Researcher: The target is a polyhydroxyalkanoic acid system protein from Gammaproteobacteria.

Target sequence: MTRITIERSHNLGIEEARQRAQVLADRLSSQYDVRCSWNGDCLEFKRSGADGRIEVGDDSVRVELKLGLLLSALGSTIRREIENTLDKSLQA

Starting nanobody, numbered sequentially: EVQLVESGGGQVETGGSLRLSCQASGSISRFAFAAWFRQRPGKEREFVATIQIGDGSATYGSSVKGRFTISRDNAKSTVYLQMNSLKPEDTAVYYCYAWSVAMDSWGQGTQVTVSS

This is the structural model for those sequences.
């Protein structure tokens, strides 16, 4: 099992950060077989091969992803793609 | 939903070559990377090679490095695996895989058999 943890700072404030996470969750739920739900300021999601959560704070975002055994060989590649996606999502 | 279909498998003698193809039903540009996995008889599925769809950079498993080459053609929505200097231990079902943050897809697999 491979666990990926990524943290980024932002200056959006928690309301804007939650809105951006909600837009992503709506796309994943409507376009793909991804189940998403909020637990407080934490967006939890499940997809094939991975479970994840996004903790949204006032000035930071923390992403955790648990990879199944097959995808563990691709962990560094997956990490890089999540970092790129997160960095783009946090831009103004 | 994107479907992946492998082709090009078959039987070949030791030292021979095969080229596998993986055709996507939609654009592969929506994926961050593609990969090949294989399942040898009596073994678990294992990593073979991966390629970044955007820039084409590739990484290989140690048992195939130097013998196999992964490539892609974004215009044809196709990923390839060129297999050279084949050995009996390369006998396996080869699976194409594509991944993005939003989705992933597996092919159904194609059999490669390398005879002595």
């Amino acid at each position: 099992m491979t666990r990926i943890t990524i943290e980024r700072s932002h200056n959006l404030g928690i309301e804007e950060a939650r809105q951006r996470a909600q837009v992503l969750a709506d796309r994943l739920s409507s376009q793909y077989d991804v189940r998403c739900s909020w637990n407080g300021d934490c967006l939890e999601f499940k997809r094939s091969g991975a479970d994840g959560r996004i903790e949204v704070g006032d000035d930071s975002v923390r992403v955790e992803l648990k990879l199944g055994l097959l995808l563990s060989a691709l962990g560094s590649t997956i990490r890089r793609e999540i970092e790129n996606t997160l960095d783009k999502s946090l831009q103004a | 939903e994107v479907q992946l279909v492998e082709s090009g498998g078959g039987q070949v003698e030791t030292g021979g070559s095969l080229r596998l193809s993986c055709q996507a039903s939609g654009s592969i540009s929506r994926f961050a990377f593609a990969a090949w996995f294989r399942q040898r008889p009596g073994k678990e599925r294992e990593f073979v090679a991966t390629i970044q769809i955007g820039d084409g950079s590739a990484t290989y498993g140690s048992s195939v490095k130097g013998r196999f080459t992964i490539s892609r053609d974004n215009a044809k929505s196709t990923v390839y695996l060129q297999m050279n200097s084949l050995k009996p231990e390369d006998t396996a079902v080869y699976y194409c895989y594509a991944w993005s943050v939003a989705m992933d897809s597996w092919g159904q697999g194609t059999q490669v058999t390398v005879s002595s």

Modeller: Every structure and binding outcome here is computed, not measured.

Researcher: I'm tempted to drop Q52L/W99Y/D104Y. Would that mean missing a better binder?

Modeller: No, drop it; predicted binding declines. The binder's Trp99 lies against target Ile78 and Glu81, Asp104 forms a salt bridge with target Arg47, and Gln52 only grazes the surface. The variant has no reliable pose, and no single change can be blamed.

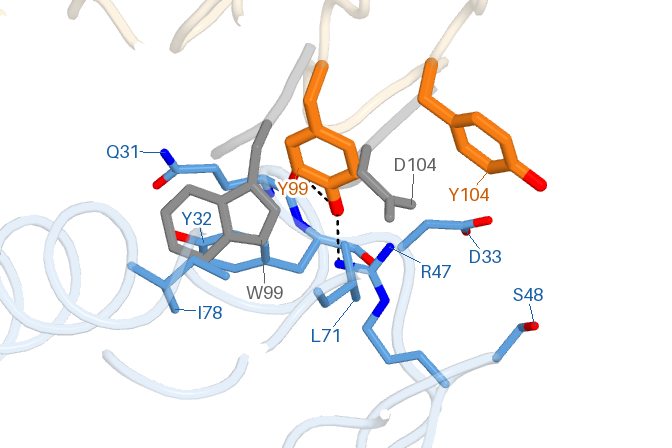
W99Y and D104Y near target Tyr32, Arg47 and Ile78, with old side chains gray, new ones orange and target residues blue. These views use one predicted model apiece and draw its polar contacts as dashes; only those that persist from model to model count as bonds in the text.

Researcher: Is F33L/Y97Q/D104E neutral for binding?

Modeller: No, it's predicted to be detrimental. The binder's Phe33 and Tyr97 cover a helical patch around target Leu74. Removing both rings may weaken that cover, but the pose is too uncertain to tell.

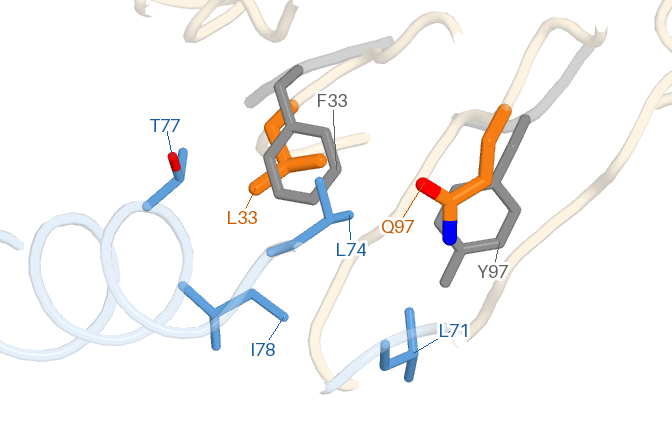
F33L and Y97Q with target Leu71, Leu74, Thr77 and Ile78.

Researcher: Is T50K worse than the parent?

Modeller: No, it's predicted to be far better, and becomes the parent. In CDR2, Thr50 touches target Leu74. Lysine keeps that contact, and also touches and hydrogen-bonds to target Thr77, plausibly because its long chain offers both nonpolar surface and a polar tip. CDR3 shifts too: Val101 reaches target Arg27 and Leu28, while Asp104 loses its salt bridge.

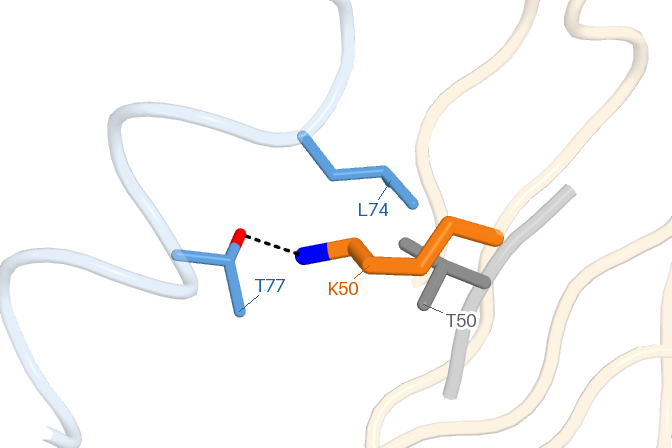
T50K with target Leu74 and Thr77.

Researcher: Evaluate A102F: better, worse or equivalent?

Modeller: Far worse, by prediction. The backbone of CDR3's Ala102 hydrogen-bonds to target Ser30 and Gln31. Phenylalanine trades those bonds for contact with target Leu24 and Tyr32, and the neighbouring Val101 leaves Arg27 and Leu28. The ring seems to displace the loop in this parent.

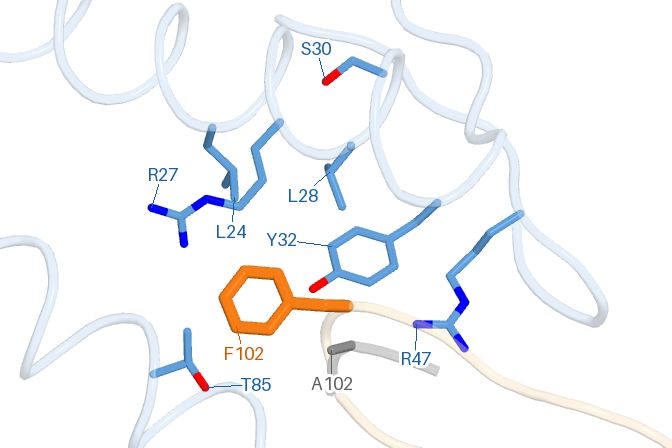
A102F with target Leu24, Ser30 and Tyr32.

Researcher: Is W99F likely to make the binder stickier?

Modeller: No, it's expected to be much less sticky. Trp99 in CDR3 spans target Arg47, Ile78 and Glu81. A smaller ring probably covers less of them, though the variant cannot be placed with confidence.

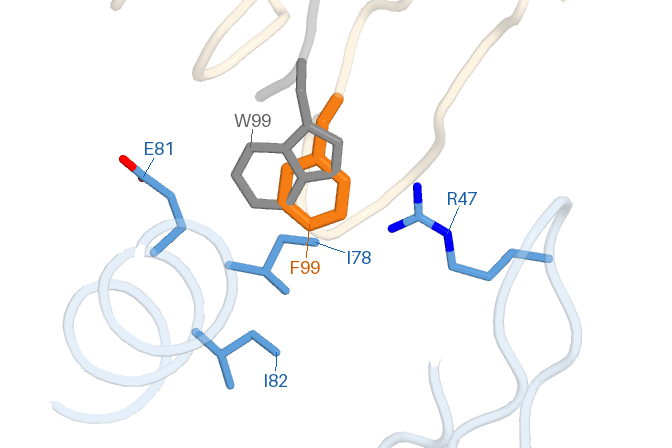
W99F with target Arg47, Ile78 and Glu81.

Researcher: Hypothetically, would Q52E/W99F/V101I make binding worse or better?

Modeller: Much worse, the prediction says. Val101 nestles among target Arg27, Leu28, Glu81 and Thr85, but there is no dependable pose showing what isoleucine does. W99F is harmful alone, so this says little about its companions.

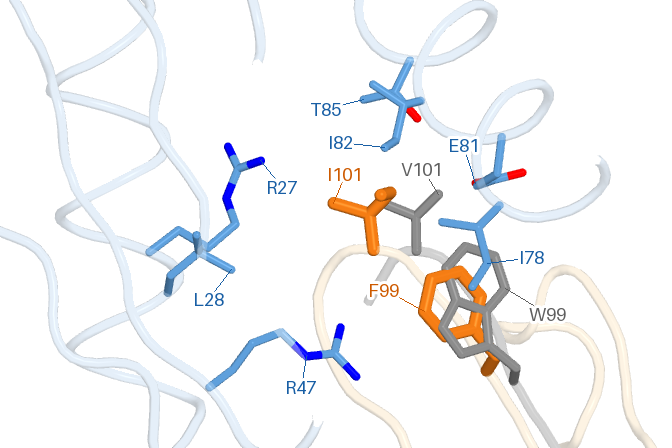
V101I and W99F with target Arg27, Leu28, Ile78, Glu81 and Thr85.

Researcher: Would dropping Q52E on its own mean missing a better binder?

Modeller: No, predicted binding declines. In CDR2, Gln52 just brushes target Thr77 and Glu81. Glutamate gains a hydrogen bond to Thr77 and a salt bridge with target Arg80, but sits near the negative Glu81. That repulsion may outweigh the gains.

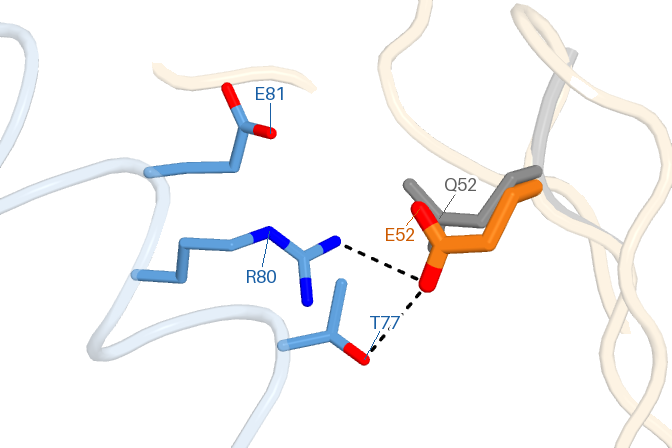
Q52E with target Thr77, Arg80 and Glu81.

Researcher: Is D104E neutral?

Modeller: No, it's modelled as detrimental. CDR3's Asp104 now hydrogen-bonds to target Tyr32 and, through its backbone, Gln31. Glutamate keeps both bonds and leans on Tyr32, but the binder's Trp99 loses target Arg47, and Ala102 loses its backbone bond to Gln31. The extra length may nudge the loop.

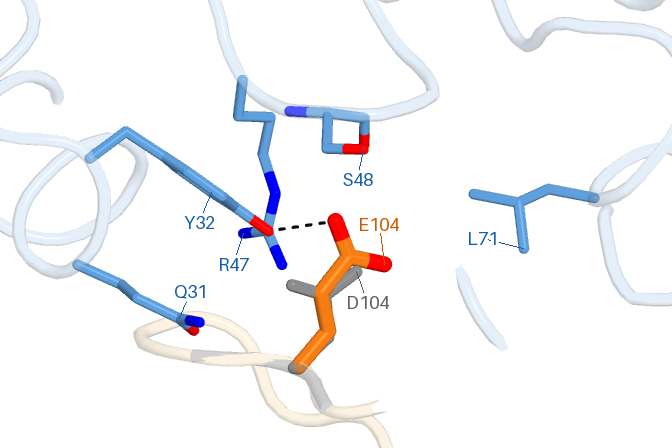
D104E with target Gln31, Tyr32 and Arg47.

Researcher: Is D104L worse than the parent?

Modeller: Yes, far worse in the prediction. Leucine rests against target Arg47, and the bonds to Gln31 and Tyr32 disappear, as do the backbone bonds of the binder's Ala102. Its larger penalty than glutamate's suggests this site needs a polar group.

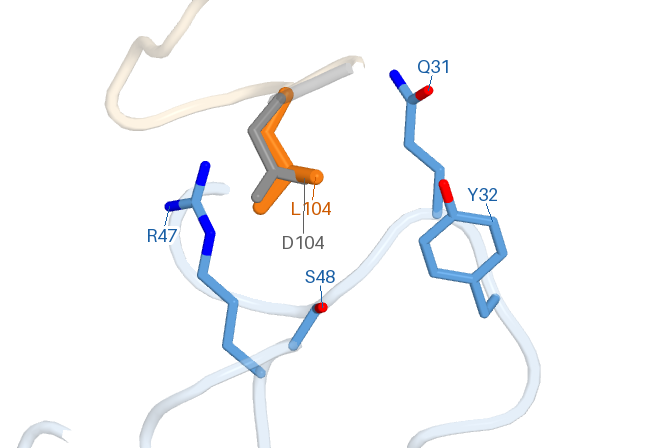
D104L with target Gln31, Tyr32 and Arg47.

Researcher: Evaluate F33V/V101L/A102D: better, worse or equivalent?

Modeller: A better predicted binder, and the new parent. Val33 in CDR1 keeps target Leu74 and Thr77 but gives up Ile78. Leu101 retains valine's contacts and adds target Ile82, perhaps filling that nonpolar space better. Asp102 lies against target Arg27 and keeps the backbone bond to Ser30. The binder's Gln52 gains hydrogen bonds to target Thr77 and Arg80, while Lys50 loses its bond to Thr77. No change can be credited individually.

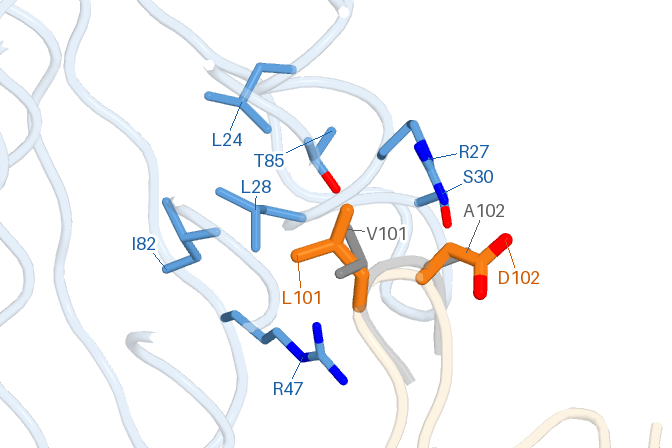
V101L and A102D with target Arg27, Leu28, Ser30 and Ile82.

Researcher: Is D102F likely to make it stickier?

Modeller: No, predicted binding falls sharply. The ring meets target Leu24, Arg27, Leu28 and Gln31, but the backbone bond to Ser30 goes. The binder's Leu101 loses Arg27 and Leu28, and Trp99 loses target Arg47. The ring may be gaining contact at its neighbours' expense.

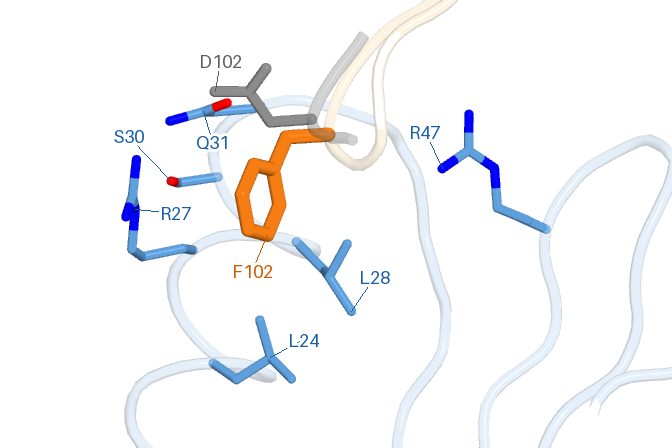
D102F with target Leu24, Arg27, Leu28, Ser30 and Gln31.

Researcher: Would W99F make this parent worse or better?

Modeller: Worse, as modelled. Phenylalanine still touches target Arg47 and Ile78 but no longer Glu81, and the binder's Ser100 and Met103 lose backbone bonds to Arg47. Tryptophan's larger ring probably both bridges the site and steadies CDR3.

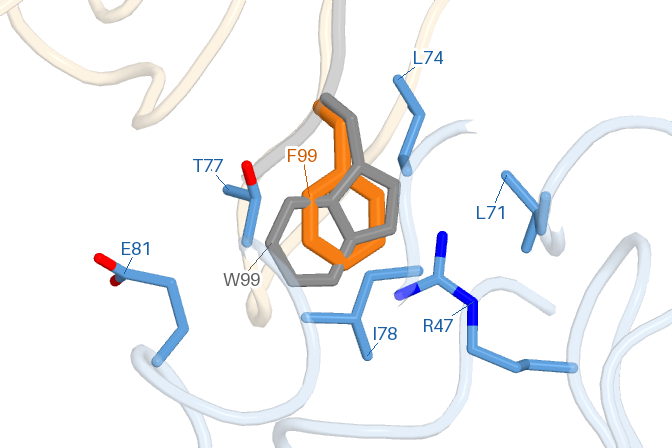
W99F with target Arg47, Ile78 and Glu81.

Researcher: I'm tempted to drop V33L/L101K/D102N. Would I miss a better binder?

Modeller: No, expected binding drops steeply. Lysine would bring a charge to where Leu101 meets target Leu28 and Ile82, near the positive Arg27. That could be costly, but the changes come together and no trustworthy pose emerges.

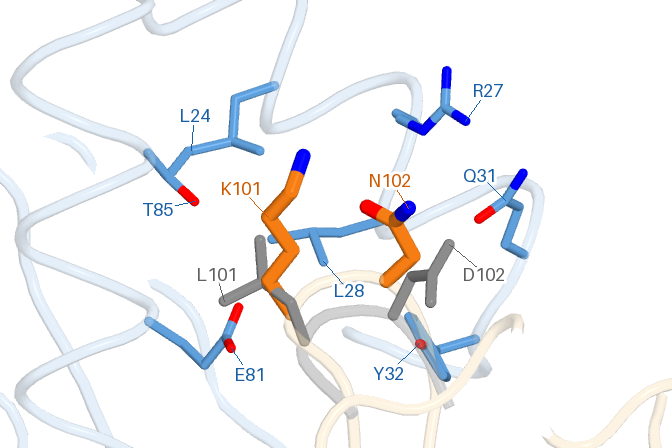
L101K and D102N with target Arg27, Leu28, Glu81 and Thr85.

Researcher: Is A35L/Y97R/M103Y neutral?

Modeller: No, it's predicted to be very detrimental. Leu35 in CDR1 touches target Leu74 more than alanine does. However, Arg97 abandons tyrosine's contacts with target Leu71 and Leu74 and, despite bonding to Leu70's backbone, sits near the like-charged Arg47. Tyr103 only skims target Gln31 and Tyr32, losing methionine's backbone bond to Arg47. Repulsion and lost packing are plausible causes, neither isolated.

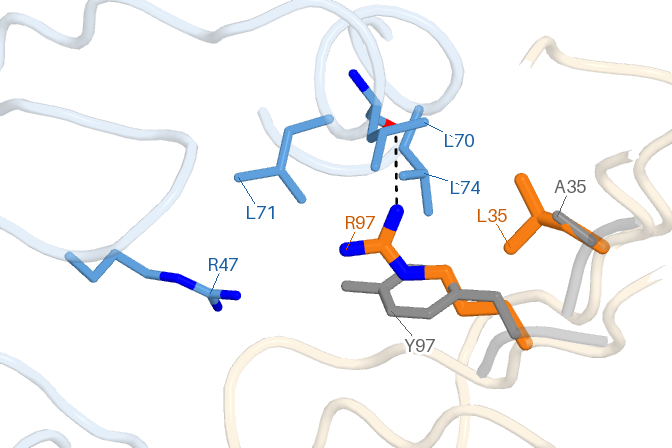
Y97R and A35L with target Arg47, Leu70, Leu71 and Leu74.

Researcher: Is Q52E/D102F/D104E worse than the parent?

Modeller: No, it's predicted to be better, and is carried forward. Glu52 keeps target Thr77 and turns the hydrogen bond with Arg80 into a salt bridge, with no apparent repulsion from Glu81. Phe102 gives up target Ser30 and lies against Arg27, Leu28 and Gln31. Glu104 trades its hydrogen bonds for contact with target Tyr32 and a salt bridge to Arg47, while the backbones of the binder's Ser100 and Leu101 bond to Tyr32. Each change is unfavorable alone, D102F on this very parent and the others on an earlier one, so they may depend on this rearranged CDR3.

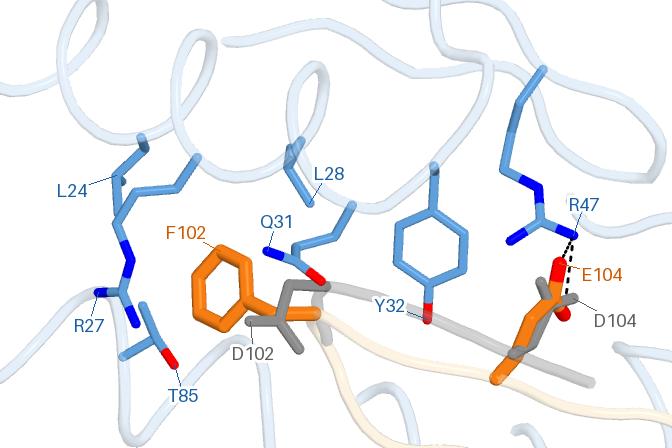
D102F and D104E with target Arg27, Leu28, Gln31, Tyr32 and Arg47.

Researcher: Evaluate A32F: better, worse or equivalent?

Modeller: A far worse predicted binder. At binder position 32 in CDR1, both alanine and phenylalanine touch target Glu81. The ring gains no new partner, while the binder's Trp99 loses target Leu74 and Thr77, and Phe102 reaches Leu24. The added bulk may push CDR3 out of position.

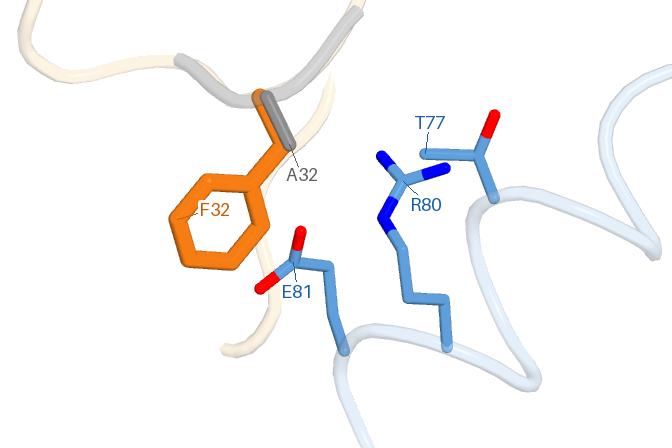
A32F with target Thr77, Arg80 and Glu81.

Researcher: Which design is best overall?

Modeller: The one carrying F33V/T50K/Q52E/V101L/A102F/D104E. It is predicted to bind far better than the start, with a confidently modelled interface.

Final sequence: EVQLVESGGGQVETGGSLRLSCQASGSISRFAVAAWFRQRPGKEREFVAKIEIGDGSATYGSSVKGRFTISRDNAKSTVYLQMNSLKPEDTAVYYCYAWSLFMESWGQGTQVTVSS

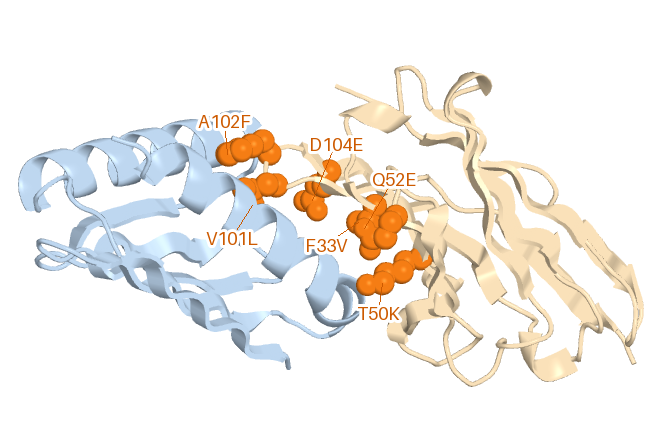
The final complex, with the target pale blue, the binder pale orange and side chains that differ from the start as orange spheres.

Researcher: What does this target want from a binder?

Modeller: The predictions favor nonpolar cover for the target's helical patch of Leu70, Leu71, Ala73 and Leu74, supplied by the binder's Val33 and Tyr97 and framework Phe37, Phe47 and Trp106. They favor tryptophan at binder position 99, spanning target Leu74 to Glu81, and lysine at 50, which touches Leu74 and finally hydrogen-bonds to target Ser76. Binder position 101 appears to suit an aliphatic side chain, with the surrounding backbone bonding to target Tyr32.

Glutamates at binder positions 52 and 104, pairing with target Arg80 and Arg47, and phenylalanine at 102, against target Arg27, Leu28 and Gln31, are favored only as a set. The predictions argue against shrinking Trp99, a bulky ring at 32 or leucine at 104, and, less certainly, positive charge at 97 or 101. An added contact is a poor guide when it costs CDR3 the ones it already has.